The site considered here lies on ribonuclease P protein component 4 from an archaeon, a subunit of the enzyme that trims the leader from precursor transfer RNA. It poses a mixed chemical problem. The surface is mostly helical, with greasy side chains set among many acidic and basic ones, so a binder has to bury apolar area while matching charges that alternate over short distances. The binder was an antibody Fv, a paired heavy and light variable domain. No laboratory measurement was made: the structures and every effect on binding were computed.

Target sequence: MNQRKKYAQRIARERIKILFSLAQERALEGDEELARRYVEHMVNLSKKYNVRIPRDMKRMYCKKCHTFLLPGKTAQVRLKKGKVVIKCLRCGAYKRYVYRK

Starting binder, heavy and light chains: VH: QVHLVQSGSELKKPGASVKVSCKASGYSISNLEIKWVRQAPGQGLEWMGWIERLLDEPAYAQGFTGRFVFSLDTSVDTAFLEISSLKTEDTGIYYCATLVYGPFDPRTGLPRISSVWGRGTLVTVSS VL: QSVLTQPPSASGTPGQSVNISCSGSSSNSGNFVVYWYQQLPGTAPKLLIYRNNERESGVPDRFSGSKSDTSASLAISGLRSEDEADYYCATRDPSLKVDLFGGGTKLTVL

The predicted pose of the binder on its target:
Amino acid sequence: MNQRKKYAQRIARERIKILFSLAQERALEGDEELARRYVEHMVNLSKKYNVRIPRDMKRMYCKKCHTFLLPGKTAQVRLKKGKVVIKCLRCGAYKRYVYRK
Amino acid sequence: QVHLVQSGSELKKPGASVKVSCKASGYSISNLEIKWVRQAPGQGLEWMGWIERLLDEPAYAQGFTGRFVFSLDTSVDTAFLEISSLKTEDTGIYYCATLVYGPFDPRTGLPRISSVWGRGTLVTVSS
Amino acid sequence: QSVLTQPPSASGTPGQSVNISCSGSSSNSGNFVVYWYQQLPGTAPKLLIYRNNERESGVPDRFSGSKSDTSASLAISGLRSEDEADYYCATRDPSLKVDLFGGGTKLTVL
Repeated sequence: MNQRKKYAQRIARERIKILFSLAQERALEGDEELARRYVEHMVNLSKKYNVRIPRDMKRMYCKKCHTFLLPGKTAQVRLKKGKVVIKCLRCGAYKRYVYRK
Repeated sequence: QVHLVQSGSELKKPGASVKVSCKASGYSISNLEIKWVRQAPGQGLEWMGWIERLLDEPAYAQGFTGRFVFSLDTSVDTAFLEISSLKTEDTGIYYCATLVYGPFDPRTGLPRISSVWGRGTLVTVSS
Repeated sequence: QSVLTQPPSASGTPGQSVNISCSGSSSNSGNFVVYWYQQLPGTAPKLLIYRNNERESGVPDRFSGSKSDTSASLAISGLRSEDEADYYCATRDPSLKVDLFGGGTKLTVL
């Protein structure tokens, strides 16, 4: 019981890493819609298997519209009062996090 | 560490079929994007295609849409390339390969990439 | 179908530098993403450069990649005899959702 769930979650985590990498490569190639679909799929796996998407990955896509965030292309990045402010240029959503070393 | 172990060389007559295997170790093959590459004698590399993971469907390069079939058997962590109705121009080395995504590189904020290649399977088609 | 064009051969002497070009008919503004592979005689290819200019682990820093909108270049400085190999650029064809290789460049070190 617990071993089957842990095994499925481990597979889902590895699949999420692959989907993130593919989304990133598609975004770098300018295929924004396919990149968004890879992000959507990895979010769906996260929900289905109740596994956390790493914070470094979450920062790279828009939670509202699933656009893969590339500074200067799909996202605008600003530094304000020790915070990083990211605007998704596709839906206008903002995300903010504290800058730290 | 990921390894890809390919099946041994094959000698076939025109019109026969061949099935090349590519066994993964170090990862489950369900987490690998296996790509197939052909190299005819004395020629360059030809990208044949892969199983596209968003749709879980094969994607074939032009020229490989007919007699070539990619498949996976996750129960034995093995990818397969099947070639039917073999022709003499199918003679060559067939590679399986994958990209492995490592930890984020702090300089770029992107995953590091490495590649893993099988050693190749020589298929000789001769009457 | 898109084509990646490489010179069929290149040469240099030990210690010199050489550039191997790769130009694509499928260029899009800012979207040309290139990988470089080395194939030593009798061996499988191996990745040298990914994402235009990133080296795989263990690749010496005398190998470097660069690109413009429509072309890419692999630079090899401080040539050594062991660099004699075939070199391939590769990219993804977004219209076909598959990768493609250039025709390859045979590097001779004289």

Binder residues carry the prefix H: or L:, and residues without a prefix belong to the target. Numbering runs sequentially along each chain and follows no antibody scheme. The apolar part of the site includes Ile18, Leu19, Phe20, Leu22, Leu34, Met57 and Met60. Around it lie the acids Glu14, Glu25, Glu29, Asp31 and Asp56 and the bases Arg15, Arg26, Arg37 and Lys73. Each candidate below was built on the incumbent, the best design up to that point.

### Candidate 1: H:L54Q/L:R51K

The first candidate changed one residue in each chain. In the starting design, H:Leu54 in CDR-H2 lay against Arg37, Tyr38 and His41, while L:Arg51 in CDR-L2 formed a salt bridge with Glu25. H:L54Q/L:R51K was scored, and the predicted verdict was a large loss, so the incumbent stayed. The model could not place the variant reliably, and its new contacts are unknown. Polar Gln was probably a poorer partner than Leu for this packing, although the two substitutions were not separated.

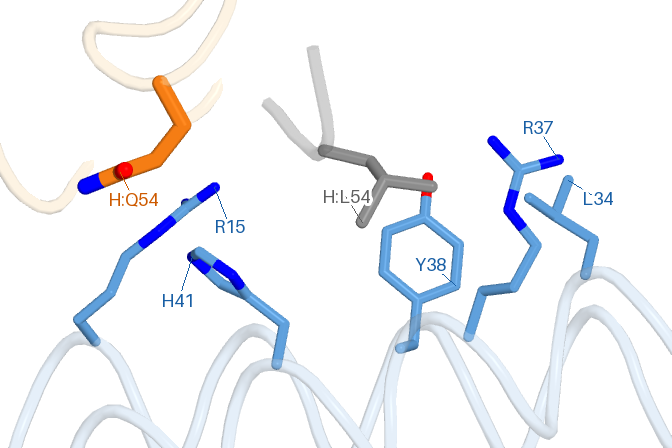
H:L54Q, with the old side chain in gray, the new one in orange and target residues Arg15, Leu34, Arg37, Tyr38 and His41 in blue, the variant being laid onto the earlier design's pose. Each close-up shows one of several predicted models, with close polar atoms joined by dashes; the description keeps to bonds found in a majority of the models.

### Candidate 2: L:Y35L/L:R92I

Both substitutions fell in the light chain. L:Tyr35 in CDR-L1 hydrogen-bonded to Glu25. L:Arg92 in CDR-L3 packed on Arg26 and Glu29 and formed a salt bridge with Glu29, though its charge also sat close to that of Arg26. Relative to the incumbent, L:Y35L/L:R92I was predicted to weaken the association with the target greatly, and it was set aside. Again no dependable pose emerged. Leu and Ile have no polar group with which to answer the acidic residues here, which may account for the loss.

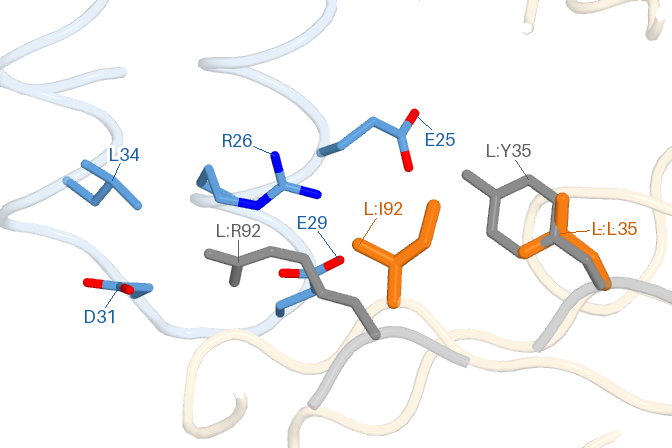
L:Y35L and L:R92I near Glu25, Arg26, Glu29, Asp31 and Leu34, with the variant laid onto the earlier design's pose.

### Candidate 3: H:Y27M/H:R53P/H:L55V/L:G30A

Four residues with modest roles changed together. H:Tyr27 made only marginal contact with Glu14, and H:Leu55 did the same with Arg37. H:Arg53 placed its positive charge near that of Arg15, and L:Gly30 had no lasting contact. Measured against the incumbent, the set was predicted to match it, and it was not carried forward. H:Met27 and H:Pro53 touched nothing consistently, and H:Val55 grazed Arg37 and His41. The backbone of L:Ala30 hydrogen-bonded to Lys73 and L:Tyr35 to Glu29, but H:Phe104 lost its packing on Phe20. These small gains and losses may have cancelled.

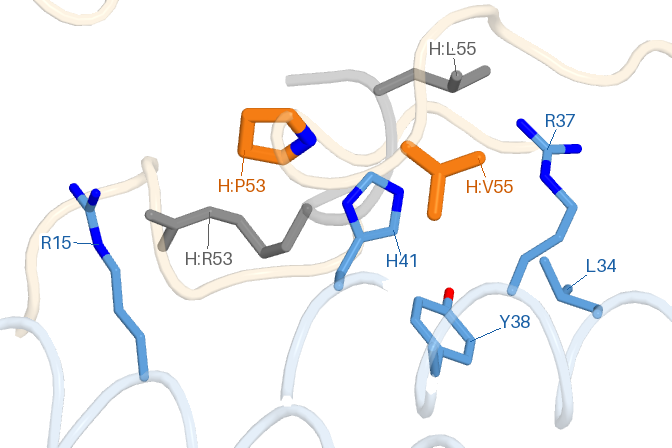
H:R53P and H:L55V, with target residues Arg15, Leu34, Arg37, Tyr38 and His41.

### Candidate 4: H:Y101L/L:N31W

H:Tyr101 in CDR-H3 packed on Ser21. L:Asn31 in CDR-L1 packed on Glu29 and Gly30 and hydrogen-bonded to Lys73. The model suggested that H:Y101L/L:N31W did not noticeably affect recognition of the target, and the incumbent was kept. H:Leu101 still covered Ser21 and also reached Leu22. L:Trp31 spread over Ala27, Gly30, Leu70 and Lys73 but gave up the hydrogen bond, and H:Phe104 again lost Phe20. The added apolar contact was probably offset by what was lost.

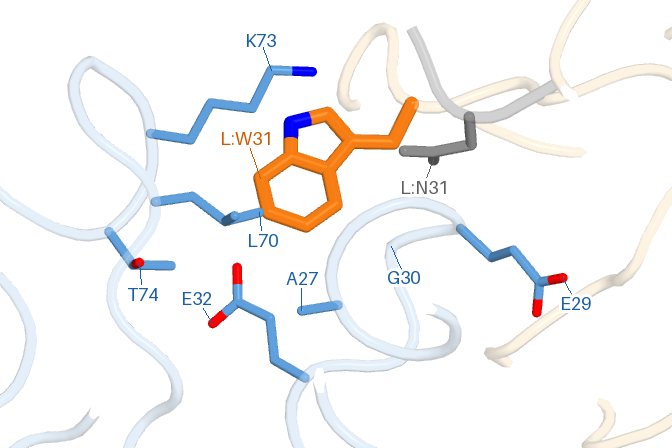
L:N31W, with target residues Ala27, Glu29, Gly30, Glu32, Leu70, Lys73 and Thr74.

### Candidate 5: H:R53D/L:R92D

Both substitutions replaced a base with an acid. H:Arg53 lay near the like charge of Arg15, whereas L:Arg92 was paired with Glu29 and also lay near Arg26. In this model, H:R53D/L:R92D appeared to leave the binder much worse at binding the target, and the incumbent stood. No trustworthy pose was available to show the new contacts. An acid at L:92 would have faced Glu29 with like charge, a plausible cause, though the pair was tested only together.

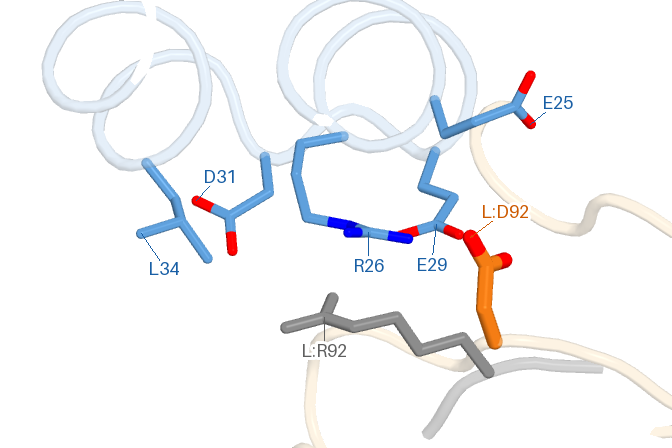
L:R92D near Glu25, Arg26, Glu29, Asp31 and Leu34, with the variant laid onto the earlier design's pose.

### Candidate 6: L:N28I/L:R92Y

L:Asn28 had no steady contact with the target. L:Arg92 still held its salt bridge to Glu29 beside the like charge of Arg26. L:N28I/L:R92Y was scored, and the predicted verdict was a large gain. It became the new incumbent. L:Ile28 remained without contact, while L:Tyr92 packed on Arg26, Glu29 and Asp31 and hydrogen-bonded to Asp31. Elsewhere, H:Glu33 came to pack on Leu22, and L:Tyr35 hydrogen-bonded to Glu29. An uncharged aromatic ring that can also hydrogen-bond probably suited this mixed-charge patch, although L:N28I was not tested separately.

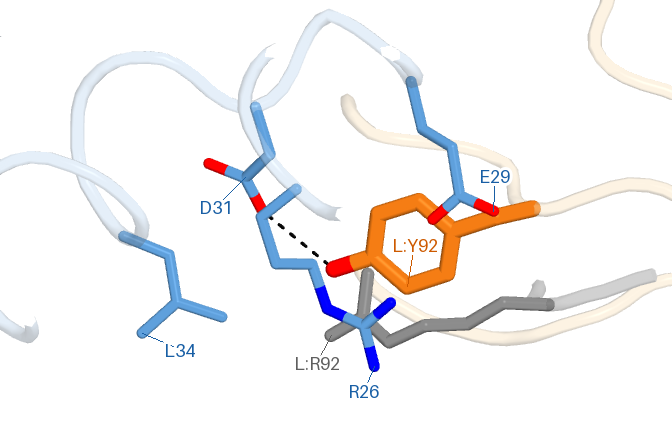
L:R92Y, with target residues Arg26, Glu29, Asp31 and Leu34.

### Candidate 7: H:E52D/H:Y101L

In the new incumbent, H:Glu52 in CDR-H2 packed on Leu34 and Tyr38 and hydrogen-bonded to Tyr38. H:Tyr101 packed on Ser21, Leu22 and Glu25. Relative to the incumbent, H:E52D/H:Y101L was predicted to weaken the association with the target, and it was dropped. H:Asp52 kept the hydrogen bond but not the packing, and H:Leu101 lost Glu25. Both new side chains are smaller, so reduced contact is the likely reason.

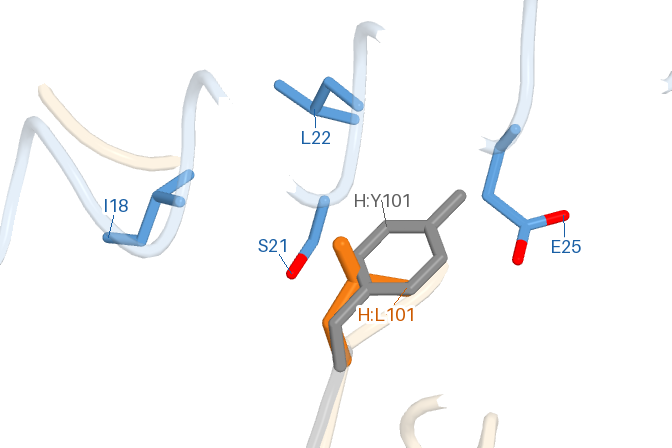
H:Y101L, with target residues Ile18, Ser21, Leu22 and Glu25.

### Candidate 8: H:E57K/H:P111S

H:Glu57 in CDR-H2 formed a salt bridge with Arg37. H:Pro111 in CDR-H3 only grazed Ser21 and Gln24. Set against the incumbent, H:E57K/H:P111S was predicted to outperform it, and it replaced it. H:Lys57 made no steady contact, and H:Ser111 touched the target as lightly as Pro had. H:Tyr27 gained a hydrogen bond to Glu14 and H:Phe104 packed on Asp56 and Met57, while H:Leu110 lost its packing on Gln24 and Leu28. The contacts at the two changed positions do not explain the gain; the new packing by H:Phe104 may have contributed.

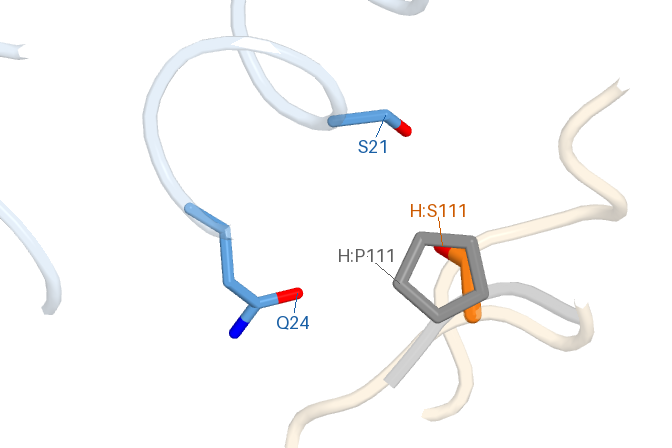
H:P111S, with target residues Ser21 and Gln24.

### Candidate 9: H:S111T/L:Y92R

H:Ser111 was in marginal contact with Ser21 and Gln24. L:Tyr92 packed on Arg26, Glu29 and Asp31 and hydrogen-bonded to Asp31. The model suggested that H:S111T/L:Y92R greatly hindered recognition of the target, and the incumbent remained. The backbone of H:Thr111 hydrogen-bonded to Gln24. L:Arg92 formed salt bridges with Glu29 and Asp31 but brought its charge back beside Arg26, and L:Pro94 lost its packing on Gly30. Repulsion from Arg26 may have mattered, but the new salt bridges leave so large a loss only partly explained.

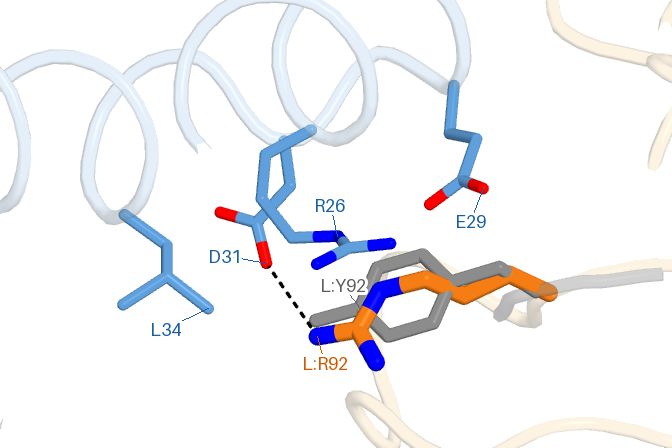
L:Y92R, with target residues Arg26, Glu29, Asp31 and Leu34.

### Candidate 10: H:L54F/H:Y101E/L:G30L/L:Y35T

H:Leu54 packed on Leu19, Tyr38 and His41, and H:Tyr101 on Ser21, Leu22 and Glu25. L:Gly30 grazed Lys73, and L:Tyr35 both packed on and hydrogen-bonded to Glu29. In this model, the four substitutions appeared to leave the binder far worse at binding the target, and they were rejected. H:Phe54 moved onto Arg15, Ile18, Leu19 and Leu22. H:Glu101 kept Ser21 but lay near the like charge of Glu25. L:Leu30 and L:Thr35 had no steady contact, and H:Phe104 lost Phe20, Asp56 and Met57. The acid facing Glu25 was one likely cost among several that cannot be separated.

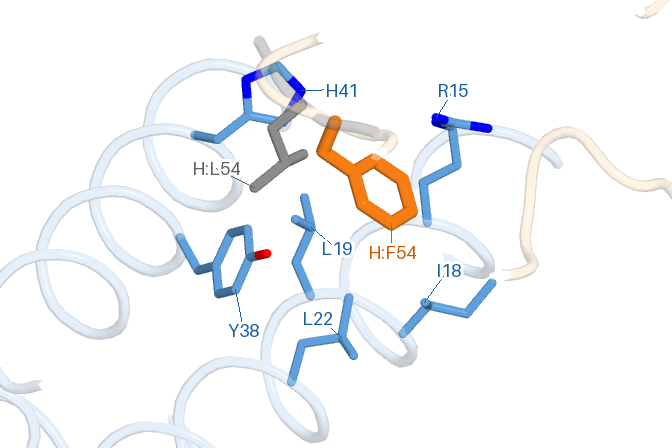
H:L54F, with target residues Arg15, Ile18, Leu19, Leu22, Tyr38 and His41.

### Candidate 11: H:Y101K/H:L110P

H:Tyr101 again started from packing on Ser21, Leu22 and Glu25, and H:Leu110 only grazed Gln24 and Leu28. H:Y101K/H:L110P was scored, and the predicted verdict was a loss. The incumbent held. H:Lys101 kept Ser21 and Glu25 but lost Leu22, while H:Pro110 packed on Gln24 and Leu28. The hydrogen bonds from H:Tyr27 to Glu14 and from the backbone of H:Gly109 to Gln24 disappeared. Charged Lys was probably a poorer neighbour for Leu22 than Tyr, though H:L110P may have contributed.

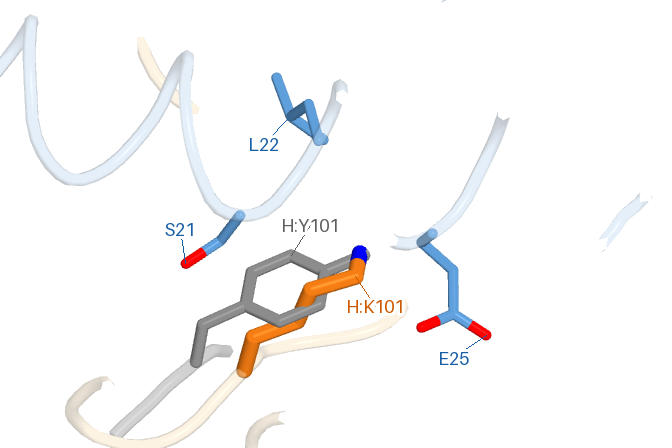
H:Y101K, with target residues Ser21, Leu22 and Glu25.

### Candidate 12: H:E33D/H:G109D/H:L110I/L:Y92D

H:Glu33 in CDR-H1 packed on Leu22, formed a salt bridge with Arg26 and hydrogen-bonded to Tyr38. The backbone of H:Gly109 hydrogen-bonded to Gln24, H:Leu110 made slight contact with Gln24 and Leu28, and L:Tyr92 held Arg26, Glu29 and Asp31. Relative to the incumbent, the set was predicted to weaken the association with the target greatly, and it was discarded. The predicted pose was too uncertain to read. L:Asp92 would have put a negative charge near Glu29 and Asp31, a likely contributor that this set does not isolate.

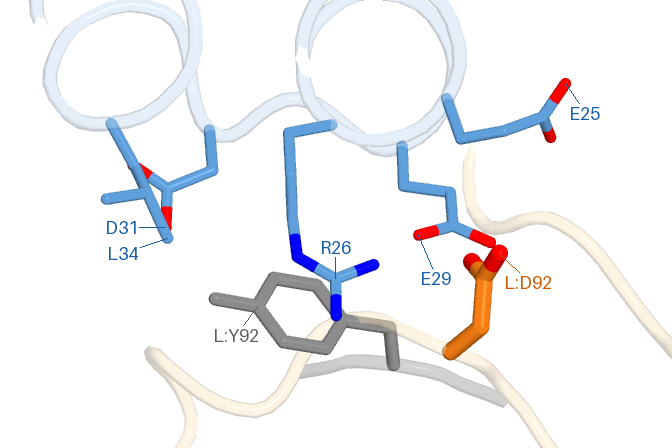
L:Y92D near Glu25, Arg26, Glu29, Asp31 and Leu34, with the variant laid onto the earlier design's pose.

### Candidate 13: H:L54I/H:S111I

H:Leu54 packed on Leu19, Tyr38 and His41, and H:Ser111 lightly touched Ser21 and Gln24. Set against the incumbent, H:L54I/H:S111I was predicted to underperform it, and it went no further. H:Ile54 lost all steady contact. H:Ile111 packed on Phe20 and Ser21, and its backbone hydrogen-bonded to Gln24. Since Leu and Ile are equally greasy, the difference at H:54 was probably one of shape, and the new packing at H:111 did not make up for it.

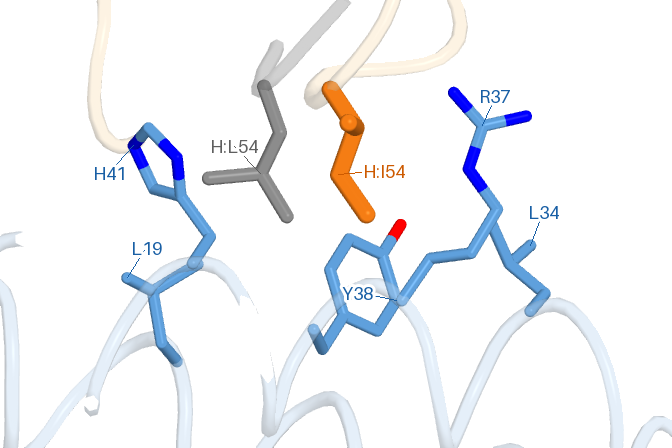
H:L54I, with target residues Leu19, Leu34, Arg37, Tyr38 and His41.

### Candidate 14: H:R53D/H:P58T/H:L99P/H:I113V

H:Arg53 still sat near the like charge of Arg15. H:Pro58 and H:Leu99 had no steady contact, and H:Ile113 packed on Glu25. The model suggested that the set enhanced recognition of the target, and it became the new incumbent. H:Asp53 formed a salt bridge with Arg15, to which H:Ser30 and H:Asn31 now hydrogen-bonded. H:Thr58 and H:Pro99 remained without contact, and H:Val113 only grazed Glu25. H:Glu52 lost its hydrogen bond to Tyr38. Exchanging repulsion for attraction at Arg15 is the likeliest reason, though the other three substitutions came with it.

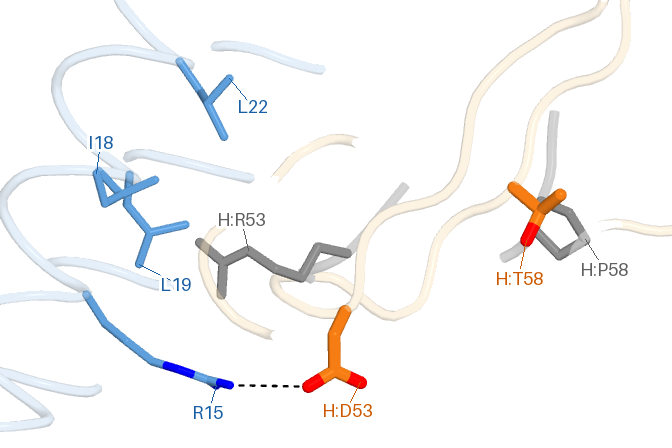
H:R53D and H:P58T, with target residues Arg15, Ile18, Leu19 and Leu22.

### Candidate 15: H:S30Y/H:L55K/H:F104W/L:Y35I

H:Ser30 hydrogen-bonded to Arg15, and H:Leu55 packed on Arg37, Tyr38 and His41. H:Phe104 packed on Phe20, Asp56 and Met57, and L:Tyr35 hydrogen-bonded to Glu25 and Glu29. In this model, the set appeared to leave the binder much worse at binding the target, and the incumbent stayed. The whole pose shifted. H:Tyr30 only brushed Ile11 and Arg15, H:Trp104 packed on Met60 alone, and H:Lys55 and L:Ile35 had no steady contact. Lys near Arg37 would have been repelled, one plausible cause among four changes.

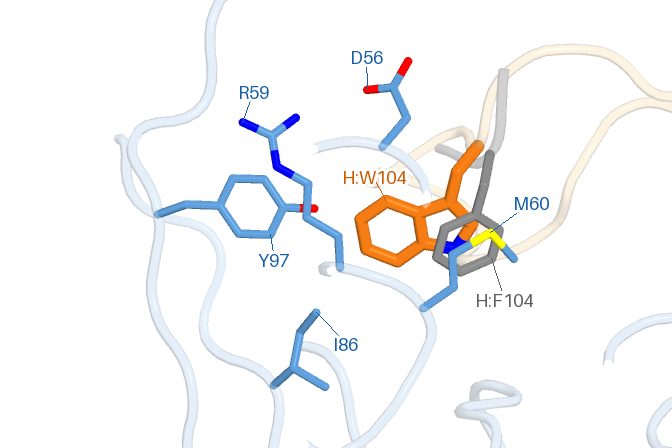
H:F104W, with target residues Asp56, Arg59, Met60, Ile86 and Tyr97, the old binder being laid onto the new pose.

### Candidate 16: H:Y101F/H:F104Y

The two aromatic residues of CDR-H3 each changed by one hydroxyl group. H:Tyr101 packed on Ser21 and Leu22, and H:Phe104 on Phe20, Asp56 and Met57. H:Y101F/H:F104Y was scored, and the predicted verdict was neutral, so the incumbent was retained. H:Phe101 kept Ser21 and Leu22 and added Glu25, whereas H:Tyr104 had no steady contact. The contacts alone do not show why losing the packing at H:104 cost so little.

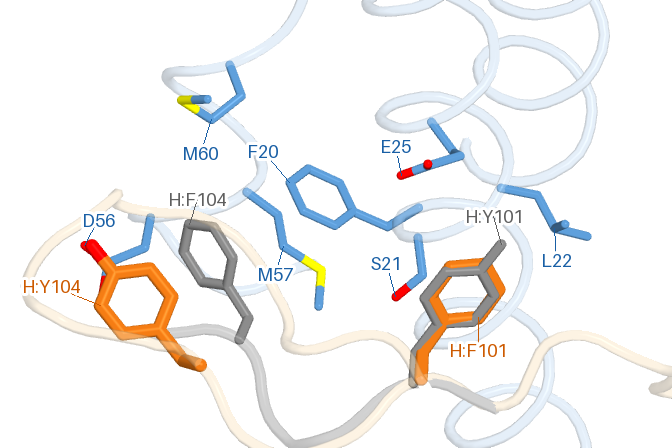
H:Y101F and H:F104Y, with target residues Phe20, Ser21, Leu22, Glu25, Asp56, Met57 and Met60.

### The final design

The best design overall was candidate 14, which also carried the substitutions of candidates 6 and 8. It was predicted to bind far better than the starting design.

Final binder, heavy and light chains: VH: QVHLVQSGSELKKPGASVKVSCKASGYSISNLEIKWVRQAPGQGLEWMGWIEDLLDKTAYAQGFTGRFVFSLDTSVDTAFLEISSLKTEDTGIYYCATPVYGPFDPRTGLSRVSSVWGRGTLVTVSS VL: QSVLTQPPSASGTPGQSVNISCSGSSSISGNFVVYWYQQLPGTAPKLLIYRNNERESGVPDRFSGSKSDTSASLAISGLRSEDEADYYCATYDPSLKVDLFGGGTKLTVL

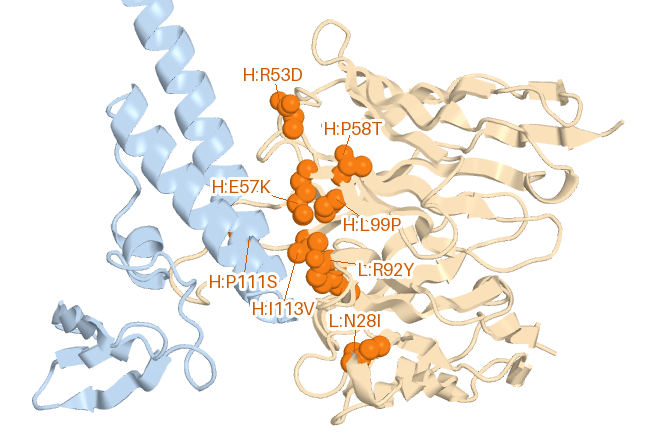
The whole final complex, with the target in pale blue, the binder in pale orange and the side chains that differ from the start shown as orange spheres.

### What this site asks of a binder

The predictions favored a binder that matched the site's charges locally and kept well-fitted apolar and aromatic side chains between them. At L:92, Tyr was preferred beside Arg26, Glu29 and Asp31. Arg, Ile and Asp all appeared in sets that lost heavily, and Asp is best avoided near those acids. L:Tyr35, which faced Glu25 and Glu29, also seemed worth keeping, since Leu, Thr and Ile each featured in large losses, though never alone.

In CDR-H2, Leu suited H:54, where Gln, Phe and Ile all accompanied losses. An acid at H:53 could pair with Arg15, but this advice is provisional: H:R53D belonged to one improved set and, alongside L:R92D, to one that failed. H:Leu55 covered Arg37, Tyr38 and His41, a poor place for another positive charge. Lys at H:57 came with a gain that its contacts did not explain.

In CDR-H3, H:101 favored an uncharged side chain against Ser21 and Leu22. Tyr and Phe served, Leu gave mixed results, and Glu and Lys came with losses. H:Phe104 filled the space near Phe20, Asp56 and Met57, yet its importance remained unsettled, because Tyr there was tolerated. H:Glu33 and L:Arg51 supplied salt bridges to Arg26 and Glu25, and the predictions gave no reason to replace either.